Nanobody design against an actinomycete barstar-domain protein

The starting design is a nanobody (VHH) that sets its CDR2 and CDR3 loops against a largely helical, acidic face of the target, a barstar (barnase inhibitor) domain-containing protein from Actinomycetes. Nothing here comes from experiment; every structure and outcome is a prediction.

Target sequence: MPAWLSVALWSREYQRQGRPDAPAGQVFALGGQHIVDRDTFYCAIGEAINGPGGYFGWNLDALDDCLRGGWGATTPFTLHWDFSAEARTRLAELVPAGDRELALFDLLLEIFEERGVSVILR

Starting design: EVQLVESGGGLVQPGGSLRLSCAASGFTLSKYGMSWVRQAPGKGLEWIGRILRLGYIKYNPSLQSLVTISRDNSKNTLYLQMNSLRAEDTATYYCARDARGKDSYDYWGQGTTVTVSS

Numbering is sequential along each chain and follows no antibody scheme. In CDR2, Y56 lies against the target's L60, V95 and L107 and hydrogen-bonds to its D61, while the binder's L52 and L54 rest on target E110. The binder's R50, R53 and K58 form salt bridges with target D64, E113 and the D64/D65 pair, respectively. In CDR3, G101 makes a backbone hydrogen bond with target E114, and D103 pairs with target R68 and R115. Each step mutates the best binder so far, called the baseline.

Step 1 is G33A+K58N, and the modelled interface deteriorates. The variant cannot be placed reliably on the target. A short, neutral asparagine cannot replace the salt bridges from K58 to target D64 and D65, which is a plausible cause, though the mutations are not tested separately.

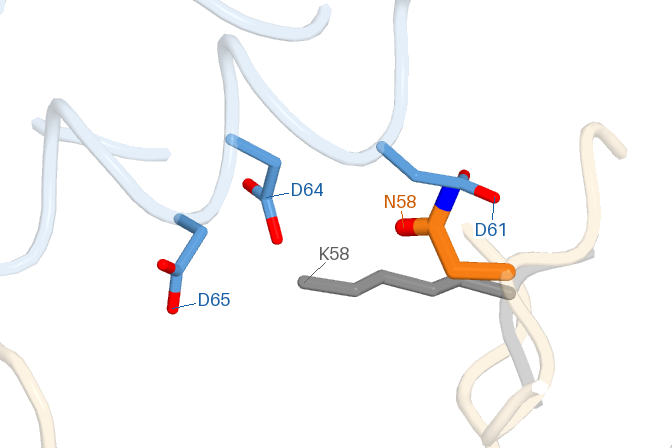
K58N beside target D61, D64 and D65, with the old side chain gray, the new one orange and target residues blue. These views use one predicted model apiece and draw its polar contacts as dashes; the discussion ignores those that don't recur across predictions.

Step 2, A99I+R100K, is more likely to bind, by the model, and becomes the baseline. The binder's R100 only grazes target E114, whereas K100 lies against both E113 and E114, an acidic stretch of helix that suits a flexible, positive side chain. The pose also shifts, and binder L52 gains contact with E114. Binder position 99 has no lasting contact before or after, so any contribution from it is probably indirect.

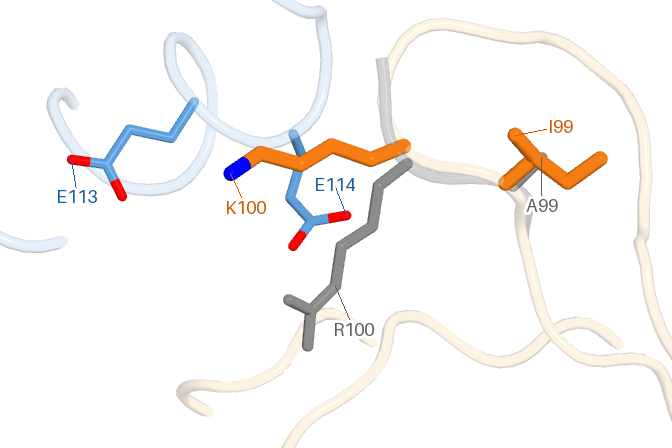
A99I+R100K with target E113 and E114.

With Y56S+D103E in step 3, the modelled interface deteriorates sharply. No dependable pose emerges. In the baseline, Y56 covers the target's hydrophobic L60, L107 and I111, a patch that serine is probably too small and polar to fill. Glutamate keeps the charge of D103, but its extra length may misalign the salt bridges to target R68 and R115.

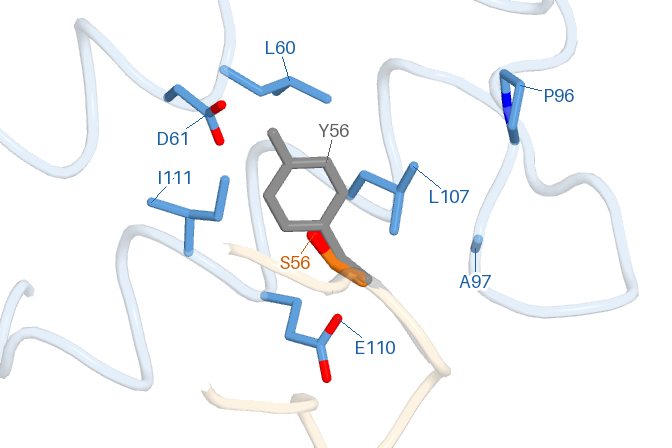
Y56S laid onto the earlier pose, among target residues including L60, D61, L107 and I111.

Step 4 tries Y56F+D103S, which is far less likely to bind, by the model. Its placement is again uncertain. Phenylalanine keeps the ring but lacks the hydroxyl that bonds to target D61, and serine removes the charge facing target R68 and R115. Keeping an aromatic ring is not enough to offset these losses together.

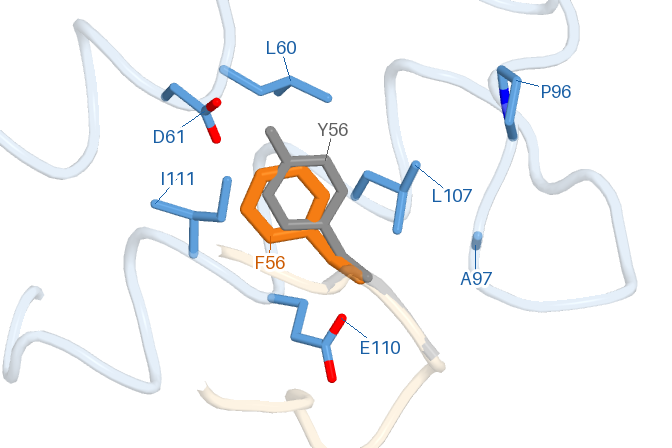
Y56F superimposed on the earlier pose, near target L60, D61, L107 and I111.

In step 5, L52K+K100S, the modelled interface deteriorates. K52 gains salt bridges to target D64 and E114 but gives up the leucine's contact with E110. S100 retains only a faint touch on E114, and binder R53 loses a salt bridge to that residue. The new charge pairs apparently do not repay what is lost along the helix.

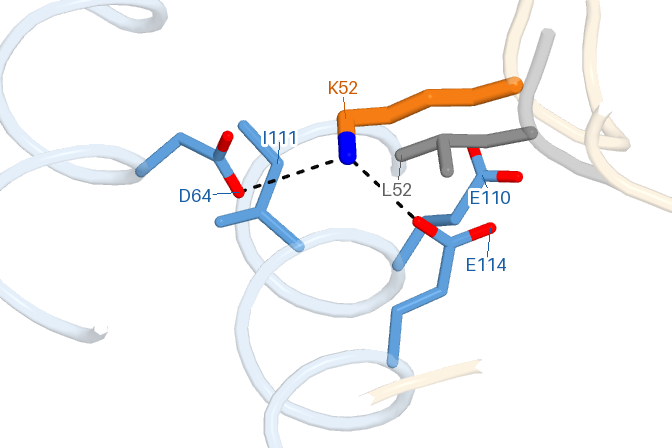
L52K with target D64, E110, I111 and E114.

Step 6 brings G55V+Y56S and leaves the design much less likely to bind, by the model. There is no trustworthy pose to inspect. Serine again takes the ring away from the hydrophobic patch, and the branched valine may strain a backbone that, with glycine, hydrogen-bonds to target G98.

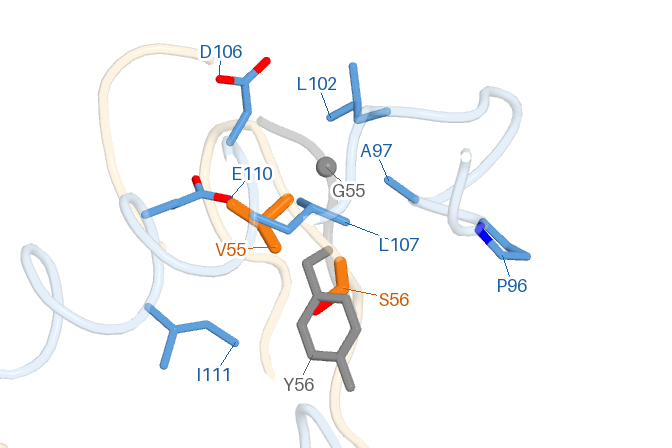
G55V+Y56S laid onto the earlier pose, near target A97, L102, L107 and I111.

After L54W+D103Y in step 7, the modelled interface deteriorates severely. The binder finds no well-defined position. L54 fits against target L102 and E110, where tryptophan may be too bulky, and tyrosine cannot reproduce the salt bridges from D103 to the target's arginines. Either mutation could be responsible.

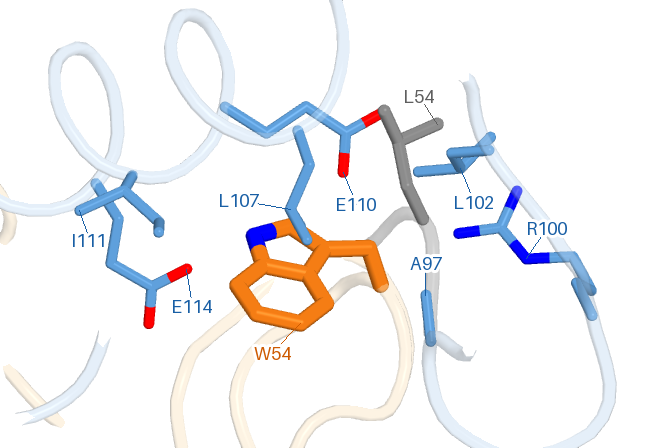
L54W among target residues including A97, L102, L107 and E110.

Step 8 is G33A+G55Q. The modelled interface improves, and both mutations are carried forward. Q55 preserves the backbone hydrogen bond to target G98, lies along A97 and G98, and adds a hydrogen bond to D99 in the same target loop. In CDR1, the methyl group of A33 turns a marginal contact with target E114 into packing. Both glycines seem to have left usable space. Since G33A is acceptable here, K58N becomes the likelier cause of the loss in step 1.

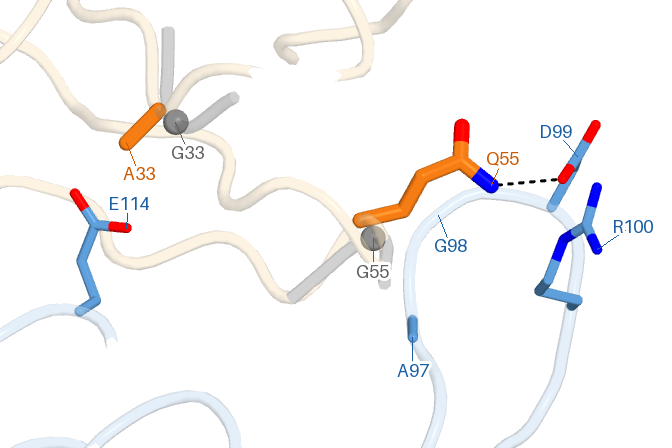
G33A+G55Q with target A97, G98, D99, R100 and E114.

Step 9, L52I+D103Y, is far less likely to bind, by the model, and yields no reliable pose. Isoleucine branches closer to the backbone than leucine and may fit less well against target E110 and E114. The larger chemical change is the removal, once more, of the negative charge beside target R68 and R115.

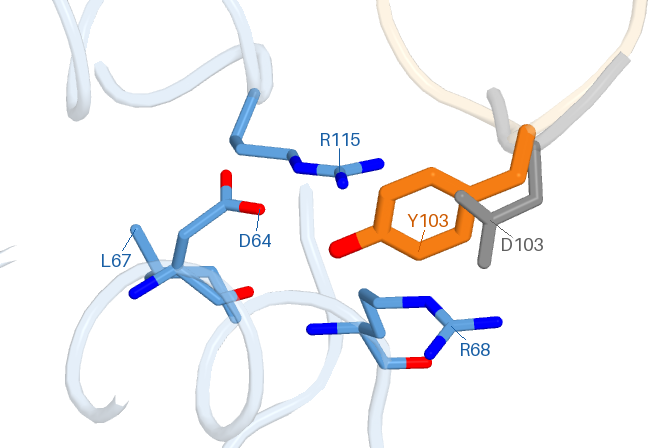
D103Y superimposed on the earlier pose, with target D64, L67, R68 and R115.

With Y56W+D98A in step 10, the modelled interface improves, giving a new baseline. W56 loses the tyrosine's hydrogen bond to target D61, but its larger ring spreads over D61 and D64 while still covering L60, L107 and I111. Elsewhere, binder L52 gains contact with target I111, R50 loses its salt bridge to target D64, and K58 comes away from target D61. Binder position 98 only brushes target E114 in either form, though removing an acid near that glutamate may ease repulsion. Broader packing is a reasonable explanation, but the credit cannot be divided.

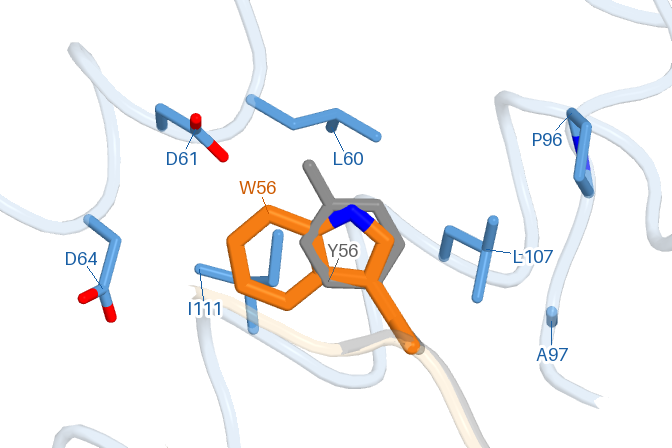
Y56W among target residues including L60, D61, D64, L107 and I111.

Step 11, A33G+Q55G, restores both glycines, and the modelled interface deteriorates. Position 33 slips back to a slight touch on target E114, and position 55 keeps only its backbone bond to target G98. This mirrors step 8 and supports the value of the pair without showing which side chain matters more.

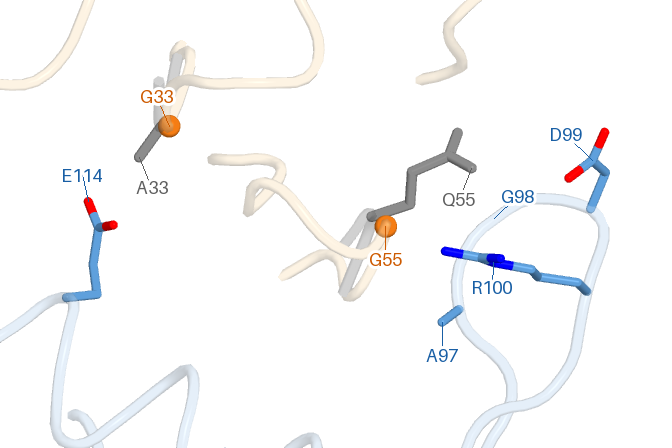
A33G+Q55G with target A97, G98, D99, R100 and E114.

In step 12, W56M+D103F makes the design much less likely to bind, by the model. Its position on the target is unresolved. Methionine is hydrophobic but lacks tryptophan's broad, rigid face, and phenylalanine offers no countercharge to target R68 and R115, so both CDR2 and CDR3 probably lose an anchor.

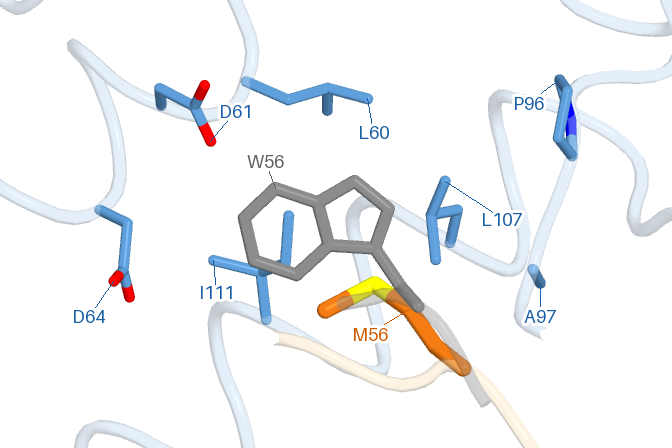
W56M near target L60, D61, D64, L107 and I111.

Step 13 introduces A33L+R53N, and the modelled interface deteriorates greatly, with no settled pose. Asparagine cannot make the salt bridge from R53 to target E113 and has less chain to lay against E110. Leucine may also crowd the space beside target E114 that alanine fits.

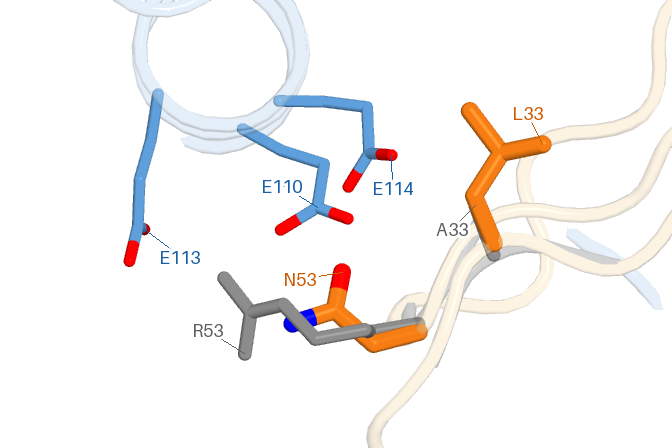
A33L+R53N laid onto the earlier pose, with target E110, E113 and E114.

Step 14, R50W+L52I, is less likely to bind, by the model. W50 removes a positive charge close to target R115 and lies against E114 and R115, which looks helpful. However, I52 reaches only target E110, losing the leucine's contacts with I111 and E114, and binder R53 trades its backbone hydrogen bond to E110 for a salt bridge with E114. The looser fit along this helix may outweigh the gains.

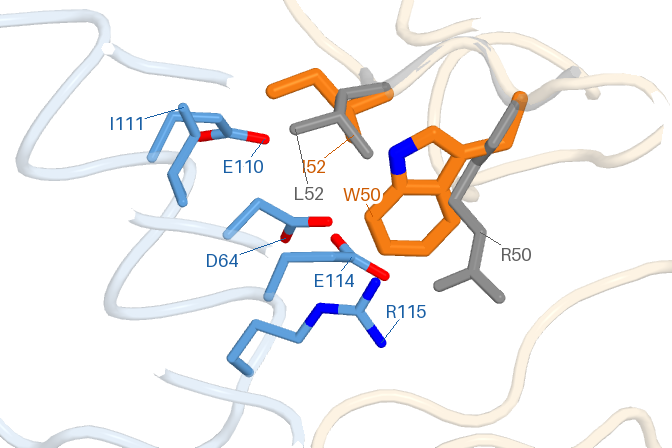
R50W+L52I with target D64, E110, I111, E114 and R115.

Under W56F+G101Q in step 15, the modelled interface deteriorates sharply. The smaller ring still meets target L60 and I111 but no longer D61, D64 or L107. Q101 keeps the backbone bond to target E114 and adds contact with R115 and G116, while binder A33 loses its packing against E114. Reduced coverage at position 56 is a likely cause, though a side chain at 101 may also disturb the fit.

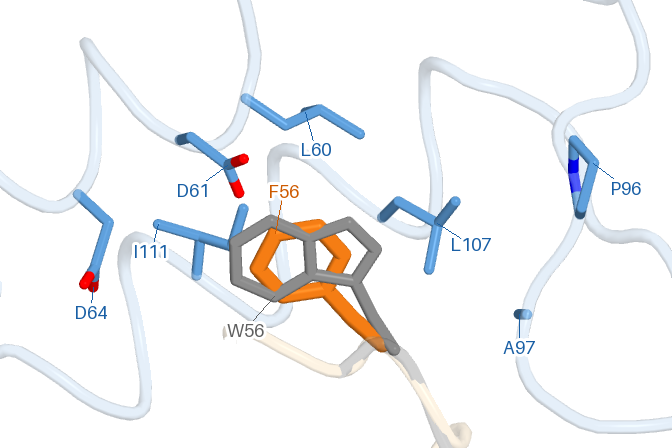
W56F near target L60, D61, D64, L107 and I111.

Step 16 is K58R+A98R, which leaves the modelled interface about as good as before, so the baseline stays. R58 forms salt bridges with target D61, D64 and D65, R98 pairs with target E114, and binder R50 regains target D64. Against that, R98 sits near the positive target R115, and packing is lost between Q55 and target G98 and between D103 and target R68. Gains and costs appear to cancel.

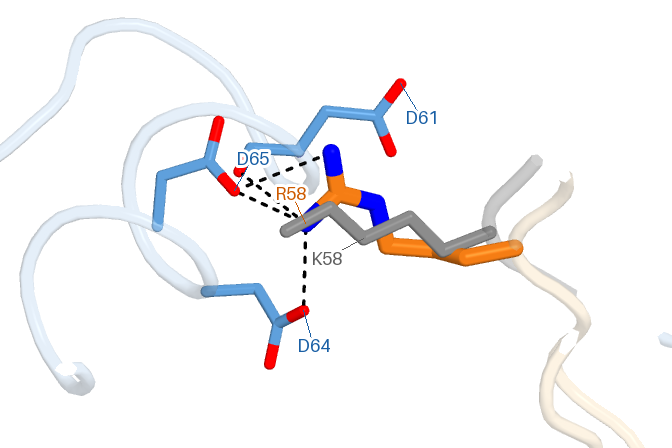
K58R with target D61, D64 and D65.

Step 17 combines A33L+R50N and is far less likely to bind, by the model. L33 still rests on target E114, and N50 scarcely reaches R115. Binder K58 gains contact with target D61, while Q55 and D103 lose packing against target G98 and R68, respectively. These modest changes do not explain so large a drop, although leucine at 33 also features in the poor result of step 13.

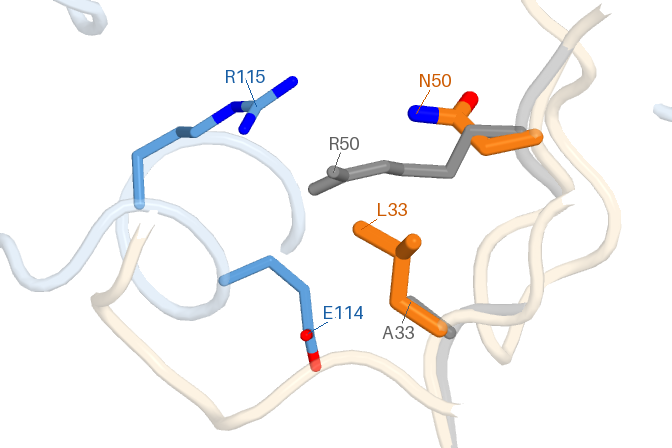
A33L+R50N with the old binder laid onto the new pose, beside target E114 and R115.

With Q55F+K100Y in step 18, the modelled interface deteriorates steeply. F55 keeps the backbone bond to target G98 and lies against the target's A97 and R100, but loses the hydrogen bond to its D99. The binder's Y100 bonds to the backbone of target E113, yet gives up the lysine's salt bridge to E113 and contact with E114. Binder R53 gains a salt bridge to E114. Rings seem to be poor substitutes for polar groups beside these acids, though either mutation could dominate.

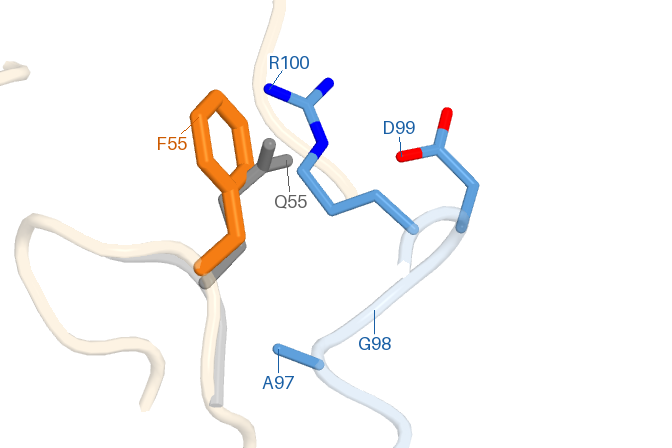
Q55F with target A97, G98, D99 and R100.

The best design is the baseline set in step 10, carrying G33A+G55Q+Y56W+D98A+A99I+R100K. By the model, it is far more likely to bind than the starting design, and its interface is predicted with confidence.

Final design: EVQLVESGGGLVQPGGSLRLSCAASGFTLSKYAMSWVRQAPGKGLEWIGRILRLQWIKYNPSLQSLVTISRDNSKNTLYLQMNSLRAEDTATYYCARAIKGKDSYDYWGQGTTVTVSS

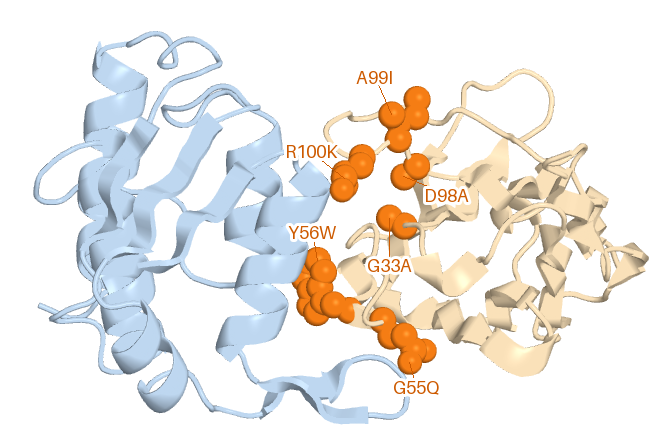
The whole final complex, with the target pale blue, the binder pale orange and side chains that differ from the start as orange spheres.

The predictions favor a broad aromatic side chain at binder position 56, with tryptophan covering target L60, L107 and I111. They favor keeping leucines at 52 and 54, against the helix bearing target E110 and the nearby L102. Around this core, they prefer positive side chains at binder positions 53, 58 and 100, facing target E113, D64 and D65, and aspartate at 103, facing target R68 and R115. Every variant that replaces D103 fares far worse, although each also carries another mutation. A small alanine at 33, a hydrogen-bonding glutamine at 55 and the backbone bond from G101 to target E114 complete the interface.

The predictions argue against shrinking position 56, enlarging 33 to leucine, or exchanging charged and polar contacts for rings or short neutral side chains. Extra salt bridges bring no predicted gain where packing is lost alongside them. Because all mutations come in pairs, these preferences for single positions remain inferences.